Mutating a minibinder against the UPF0225 protein AMETH_4412

A tryptophan on one strand of the UPF0225 protein AMETH_4412 marks the target site, where it joins phenylalanines and other nonpolar side chains in a hydrophobic pocket. The site also includes a histidine on another strand and loops rich in arginine and proline. The binder is a helical miniprotein of 63 residues. All structures and binding effects described here are computed predictions, not measurements.

Target sequence: MRCPCGSGETYENCCAPLHRGESAAPTAERLMRARFSAFAVGDVGYLLASWHPDTRPATIRLDPDQRWTRLEVLATTGGSPFHTDGTVEFRAHYRTPDGPGSLHEDSEFTRVDGRWVYTRPRRVARRA

Starting binder sequence: MSREEKVEIAVAYVKENLPDELKEYPNYGDDMLEAVIYELYDYDPNMTDEQIAKVIKRKILFQ

Predicted structure:
């Protein structure tokens, strides 16, 4: 199958090695793509392992009636191999029995023990 | 009703209607709920509280 992350590679040649712990995401953006594909294939172990230990829940639940269909990366800050912090702003597309939809997110990533992890969503400045 | 008042009502609705199992997820305190709800109204000013709650639940799960 094509990798859900949108690279154009097969899952086995793209995100599967990261999900199996055989390699690590070198950037925050790469981690965001790997986490999206983990949501798409139902790899909750990877989602927990790549979530900052101070901010993760004890268990993760996935909606069986929803499919994640496409990740659209909109912008990044930091997150390079030489940074310790980064953000990824994206739109995640999904489909349910009621039809398609999407979520707009801006997520913070940090390094823990040299590895990129998801940390928290970012707030947009409040409007008056 | 002002936009600020609509957002306050939507925040209260979401908190009252969030499934108990999602209350253990972090990061969606009042300030984050407000920010997300403002963004949702920017996208679709006619969203109902029920529609907003469904989006918020999905965002909490997509962490």
């Amino acid at each position: 199958m094509r990798c859900p992350c949108g690279s154009g590679e097969t899952y086995e040649n793209c995100c599967a090695p990261l999900h199996r712990g055989e390699s690590a995401a070198p950037t925050a953006e790469r981690l965001m793509r790997a986490r999206f594909s983990a949501f798409a294939v139902g790899d909750v172990g990877y989602l927990l392992a790549s979530w900052h230990p101070d901010t993760r829940p004890a268990t993760i639940r996935l909606d069986p009636d929803q499919r994640w269909t496409r990740l659209e990366v909109l912008a990044t800050t930091g997150g390079s191999p030489f940074h310790t912090d980064g953000t990824v702003e994206f739109r995640a597309h999904y489909r349910t029995p009621d039809g398609p939809g999407s979520l707009h997110e801006d997520s913070e990533f940090t390094r823990v023990d040299g590895r990129w992890v998801y940390t928290r969503p970012r707030r947009v400045a409040r409007r008056a | 009703m002002s936009r600020e008042e609509k957002v306050e009502i939507a925040v209260a609705y979401v908190k009252e209607n969030l499934p108990d199992e999602l209350k253990e997820y972090p990061n969606y305190g009042d300030d984050m709920l407000e920010a997300v709800i403002y963004e949702l109204y920017d996208y679709d000013p006619n969203m109902t509280d029920e529609q907003i709650a469904k989006v918020i639940k999905r965002k909490i799960l997509f962490q």

In the starting model, the binder's fourth helix lies against target Tyr94 and Leu103, and its tail reaches the pocket at target Trp68. Its third helix follows the target loop from Pro121 to Arg126, while the binder loop before that helix meets target Trp51 and Pro57. Each round mutates the best design so far, called the incumbent, and only a variant that improves on it takes its place.

Round 1 tries Glu39Asp in the binder's third helix, which is predicted to be harmless but no better, so the starting design stays. Glu39 hydrogen bonds to target His104, whereas the aspartate, one carbon shorter, forms a salt bridge with target Arg123. Binder Tyr25 and Leu61 also lose contact with target Arg61. The gains and losses appear to cancel.

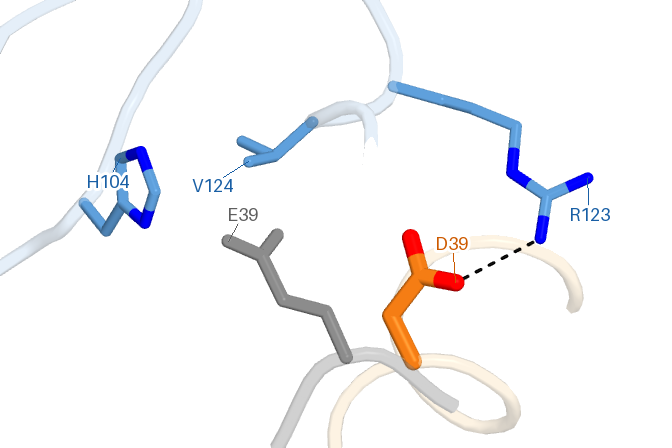
Glu39Asp, with the old side chain in gray, the new one in orange, and target His104, Arg123 and Val124 in blue. The close-ups each come from a single predicted structure, whose polar contacts are dashed; a bond that most other predictions lack is treated as absent in the text.

Round 2 makes Phe62Gln in the binder's tail. It is predicted to be very harmful and is discarded. Phe62 fills the pocket lined by target Met32, Phe36, Phe39, Trp68, Phe90, Ala92 and Leu103, and with glutamine there the binder cannot be placed reliably. A polar amide is probably a poor substitute for an aromatic ring here, since it would shed water without finding good hydrogen bond partners.

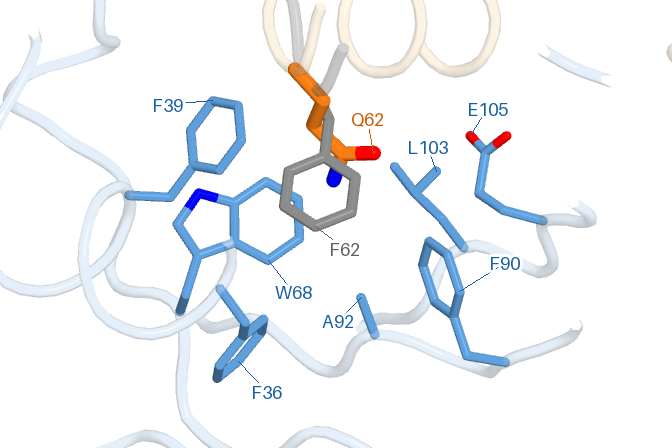
Phe62Gln, laid onto the earlier design's pose, among target Phe36, Phe39, Trp68, Phe90 and Leu103.

In round 3, Leu61Tyr at the end of the binder's fourth helix is predicted to boost binding, and the variant becomes the incumbent. Leucine rests against target Arg61, and tyrosine keeps that contact while reaching target Asp63. A ring with a polar tip plausibly suits this charged patch better than a purely aliphatic group. Elsewhere, binder Pro26 gains contact with target Arg56, while the losses include the hydrogen bond from binder Glu39 to target His104.

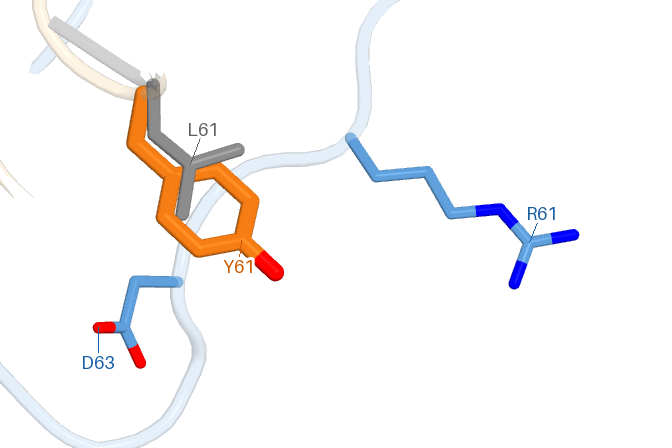
Leu61Tyr beside target Arg61 and Asp63.

Round 4 applies Glu39Asp to the new incumbent, where it is predicted to be neutral and is not kept. Binder Glu39 now lies against target Val124, and the shorter aspartate only grazes that valine and target Ala125. In this setting, the glutamate's contact seems to be worth little.

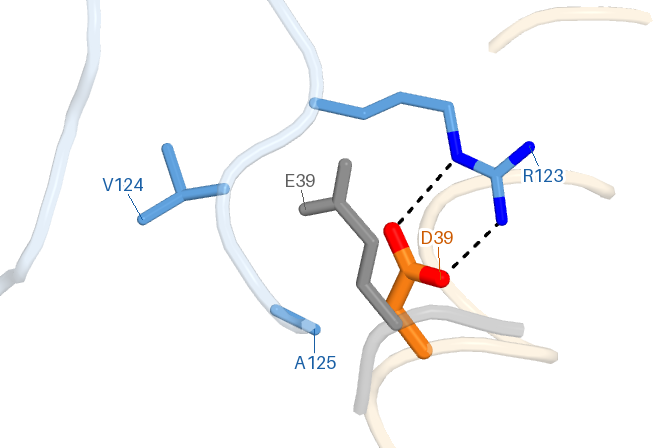
Glu39Asp near target Arg123, Val124 and Ala125.

Round 5 brings Met32Ile to the binder's third helix. The mutation is predicted to diminish binding, so methionine stays. Both side chains sit against target Pro121 and Arg123, so the local contacts do not explain the result. The cost may lie in the neighboring binder loop, where Pro26 leaves target Thr55 and Arg56, and Asn27 loses a hydrogen bond to the backbone of target Thr119.

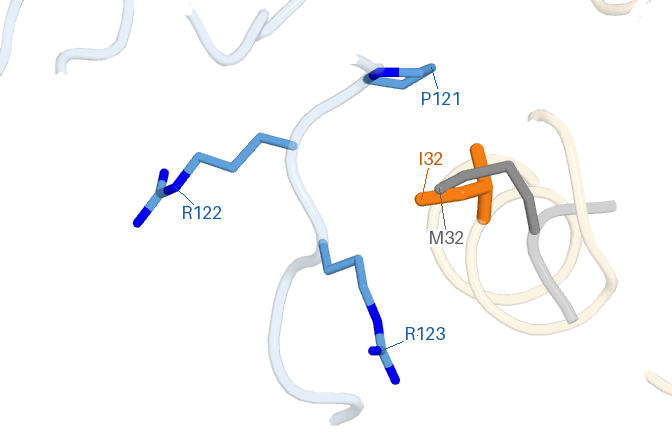
Met32Ile alongside target Pro121, Arg122 and Arg123.

Round 6 combines Arg3Leu, in the binder's first helix, with Met32Ile. Together they are predicted to diminish binding sharply, and neither is kept. Arg3 only brushes target Ala128, and the leucine finds no lasting partner. Ile32 now fails to hold target Pro121 and Arg123, and the binder loop suffers the same losses as in round 5. That comparison suggests that Arg3Leu adds to the damage, perhaps indirectly.

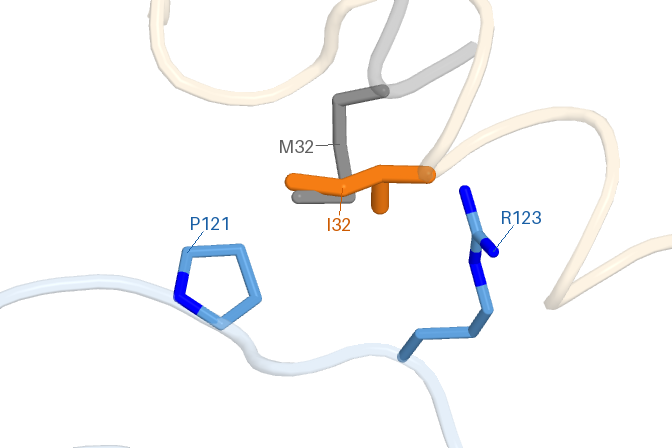
Met32Ile with target Pro121 and Arg123.

Glu24Leu, in the binder's second helix, is the mutation of round 7. It is predicted to be harmless, though without benefit, and the incumbent stands. Glutamate hardly reaches target Pro57, while leucine settles against it. An added hydrophobic contact does not necessarily make a better design.

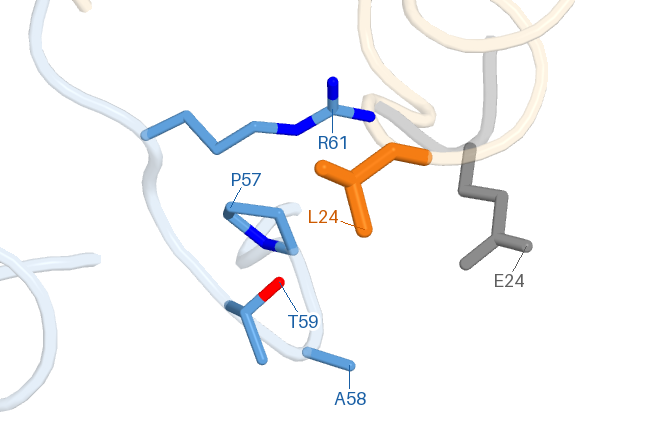
Glu24Leu near target Pro57, Ala58, Thr59 and Arg61.

Round 8 tests Tyr25Met in the loop after the binder's second helix, and it is predicted to be strongly harmful. Tyrosine, which is retained, lies against target Trp51 and Pro57, but methionine holds only the proline. Binder Pro26 and Asn27 lose contacts as well. A broad, rigid ring probably spans the tryptophan and proline in a way that a flexible chain cannot.

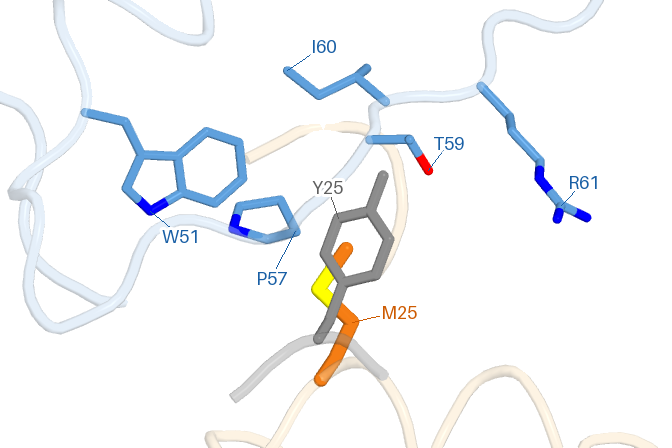
Tyr25Met with target Trp51, Pro57 and Ile60.

Round 9 pairs Val36Ser with Glu39Asp in the binder's third helix. The pair is predicted to be helpful, and both mutations join Tyr61 in the incumbent. Neither valine nor serine at position 36 makes a lasting target contact. Where Glu39 touched only target Val124, Asp39 also rests against target His104 and hydrogen bonds to it. Along the same helix, binder Met32, Ala35 and Tyr43 gain contacts with target Arg122, Arg123 and Arg91, respectively.

Because Glu39Asp alone made no difference to the same incumbent in round 4, the gain seems to need Ser36, either by itself or together with the aspartate. The smaller residue may let the helix settle differently against the target.

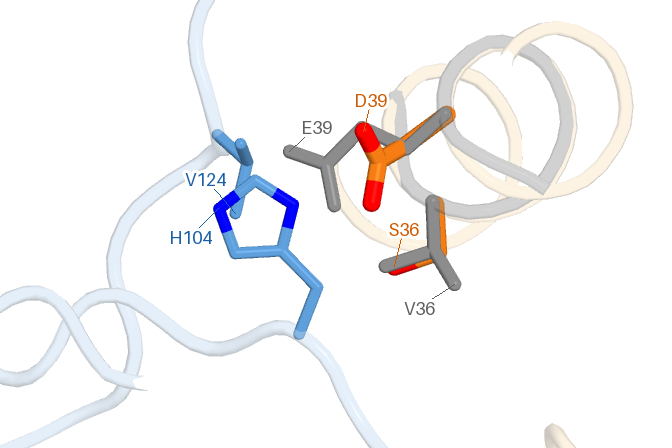
Val36Ser and Glu39Asp, with the old binder laid onto the new pose, near target His104 and Val124.

In round 10, the binder loop mutation Asn27Leu is predicted to leave binding about the same, and it is not adopted. Asparagine touches target Pro121, and leucine touches target Thr55 as well. As in round 7, more nonpolar contact on this side of the site brings no evident reward.

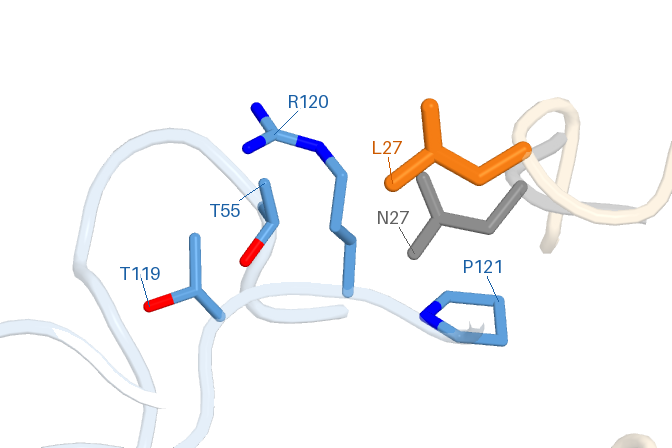
Asn27Leu among target Thr55, Thr119, Arg120 and Pro121.

Round 11 returns to Met32Ile, now alongside Ser36 and Asp39. Here it is predicted to boost binding, and it is carried forward. Both residues contact target Pro121, Arg122 and Arg123, but binder Asn27 moves from target Pro121 to target Thr55 and hydrogen bonds to its backbone. The stiffer, branched isoleucine may fit only once the rest of the helix has changed. The contrast with round 5 shows why a rejected mutation can deserve another test after its neighbors mutate.

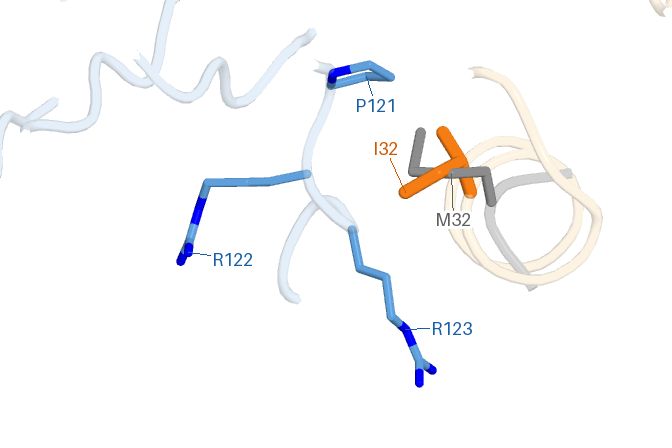
Met32Ile next to target Pro121, Arg122 and Arg123.

Round 12 makes Asp39Asn in the binder, which is predicted to diminish binding greatly and is rejected. Aspartate hydrogen bonds to target His104 and lies against both it and target Val124. Asparagine leaves the histidine and bonds to the valine's backbone, and the salt bridge from binder Glu24 to target Arg61 also disappears. Since the two side chains are almost the same size, the charge or hydrogen bonding pattern of the carboxylate probably matters.

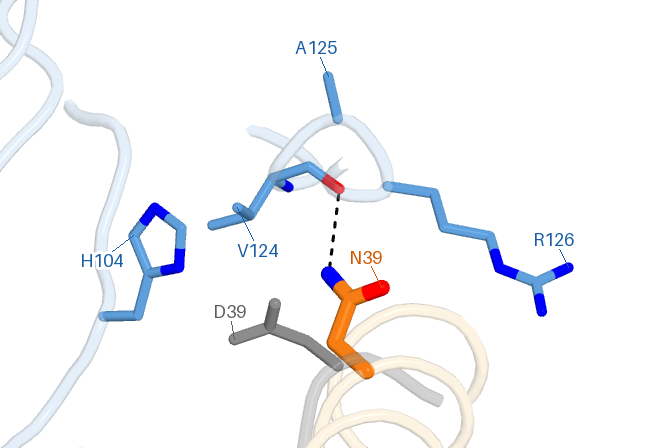
Asp39Asn beside target His104, Val124, Ala125 and Arg126.

Round 13 puts Ile32Phe in the binder's third helix and Arg58Ser in its fourth. The combination is predicted to be very harmful, and the incumbent remains. Phe32 keeps target Pro121 but loses Arg122 and Arg123. Ser58 still hydrogen bonds to target Gln66 and touches Tyr94, but lacks the long arginine's packing against target Gln66 and Leu103. Too much bulk at one position or too little reach at the other could be responsible.

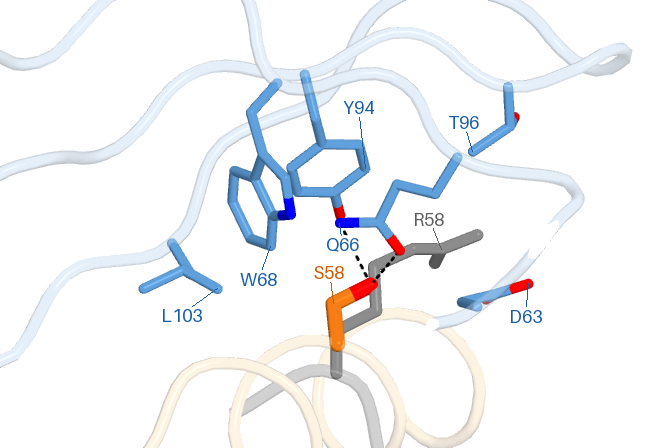
Arg58Ser among target Gln66, Trp68, Tyr94 and Leu103.

The binder mutations Tyr25Gly and Arg58Gln come together in round 14, where they are predicted to diminish binding severely and are dropped. Glycine has no side chain to replace the ring on target Trp51 and Pro57. Gln58 keeps target Gln66 and Tyr94 and adds a hydrogen bond to target Asp63, but loses Leu103. Round 8 makes the missing ring a likely cause, although the two effects are not separated here.

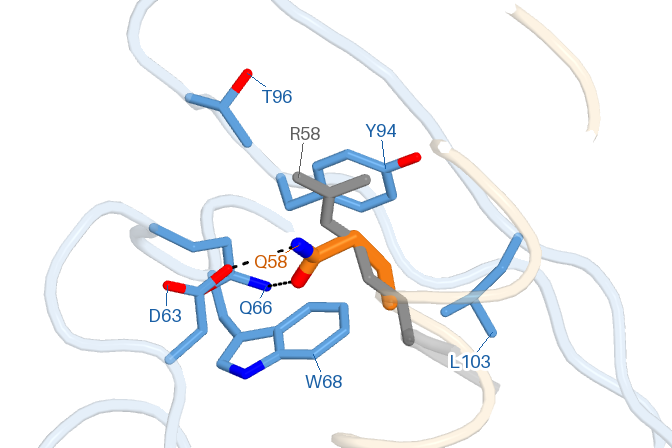
Arg58Gln with target Asp63, Gln66, Tyr94 and Leu103.

Round 15 tries Tyr61Ile and Gln63Phe at the binder's C-terminal end. This pair is predicted to be highly harmful and is set aside. Ile61 only skims target Arg61, on which tyrosine rested, and nearby nonpolar residues. Gln63 lies against target Trp51 and Tyr118, hydrogen bonds to that tyrosine, and bonds through its backbone to target Arg35. Phenylalanine trades all of this for contact with target Phe90, and the whole binder shifts. The polar bonds may help position the tail, but either mutation could contribute.

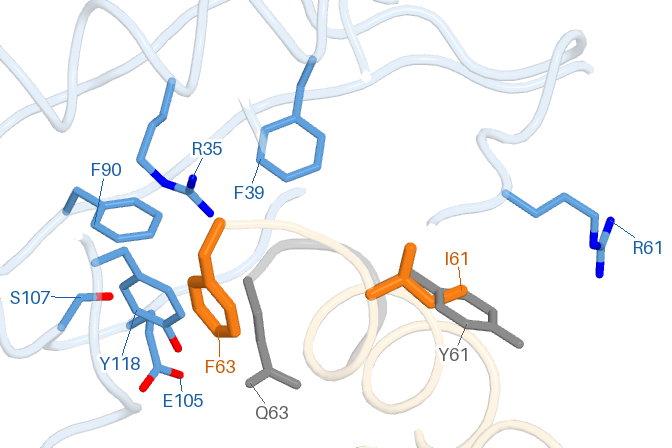
Tyr61Ile and Gln63Phe among target Arg35, Phe39, Arg61, Phe90 and Tyr118.

In round 16, the binder mutation Glu24Asn is predicted to be harmful, so glutamate stays. In this incumbent Glu24 forms a salt bridge with target Arg61, whereas asparagine makes no persistent contact. Binder Glu21 takes over the bridge, apparently without making up the loss. Leucine may have been tolerated in round 7 because Glu24 was not paired with the arginine in that design.

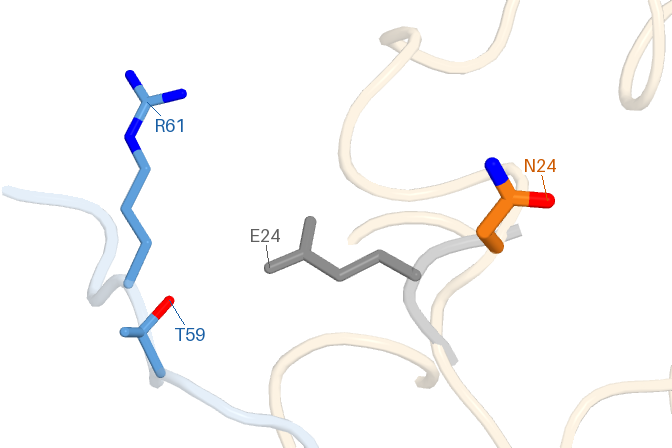
Glu24Asn near target Thr59 and Arg61.

Round 17 joins Arg58Thr and Tyr61Leu in the binder's fourth helix. They are predicted to diminish binding and are not kept. Threonine contacts target Trp68, Tyr94 and Leu103 but gives up the arginine's hydrogen bond to target Gln66. Leucine makes only glancing contact with target Arg61 and Phe39, and binder Tyr25 slips off target Trp51. The result agrees with the preference for tyrosine in round 3, though it cannot be assigned to one mutation.

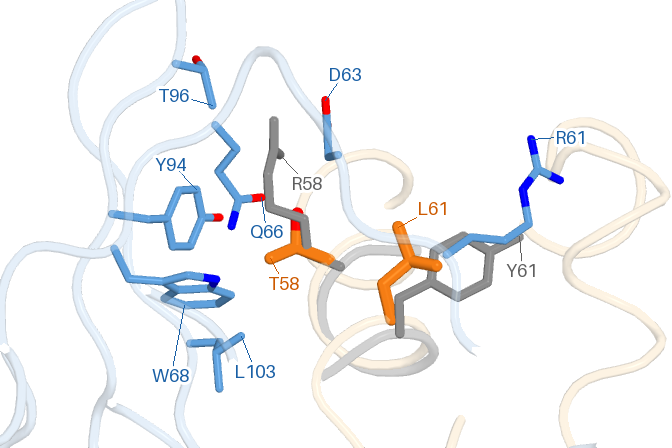
Arg58Thr and Tyr61Leu with target Arg61, Gln66, Trp68, Tyr94 and Leu103.

The best design overall is the incumbent from round 11, carrying Met32Ile, Val36Ser, Glu39Asp and Leu61Tyr. It is predicted to bind far better than the starting design, and its interface is modelled with confidence.

Final binder sequence: MSREEKVEIAVAYVKENLPDELKEYPNYGDDILEASIYDLYDYDPNMTDEQIAKVIKRKIYFQ

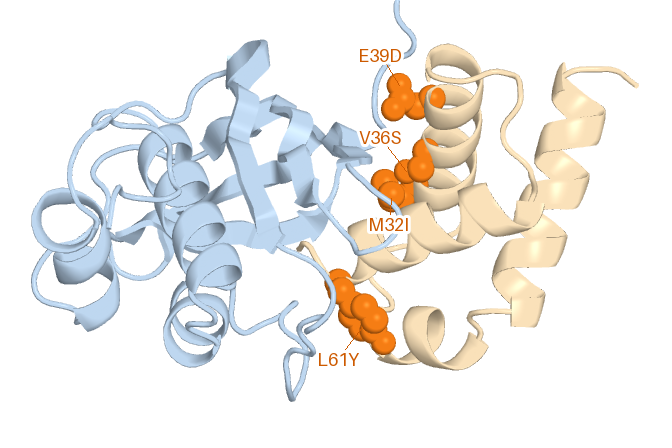
The whole final complex, with the target in pale blue, the binder in pale orange and the side chains that differ from the start as orange spheres.

For this target, the predictions favor aromatic side chains at three binder positions: Phe62 in the pocket around target Trp68, Tyr25 across target Trp51 and Pro57, and Tyr61 against target Arg61. They also support keeping the binder's long Arg58 by target Gln66, Tyr94 and Leu103, and its polar Gln63 by target Arg35 and Tyr118, although these were changed only in double mutants. Binder Lys59 pairs with target Glu105 in the model but is untested.

On the binder's third helix, the favored combination is a branched Ile32 against target Pro121 to Arg123, a small Ser36, and an acidic Asp39 at target His104, with the isoleucine and aspartate improving only designs that contain the serine. An acid is also preferred at binder position 24 when it can reach target Arg61. The predictions argue against a polar residue in the pocket, loss of the ring at position 25 and an amide at position 39, and they offer no reward for leucine at positions 24 or 27.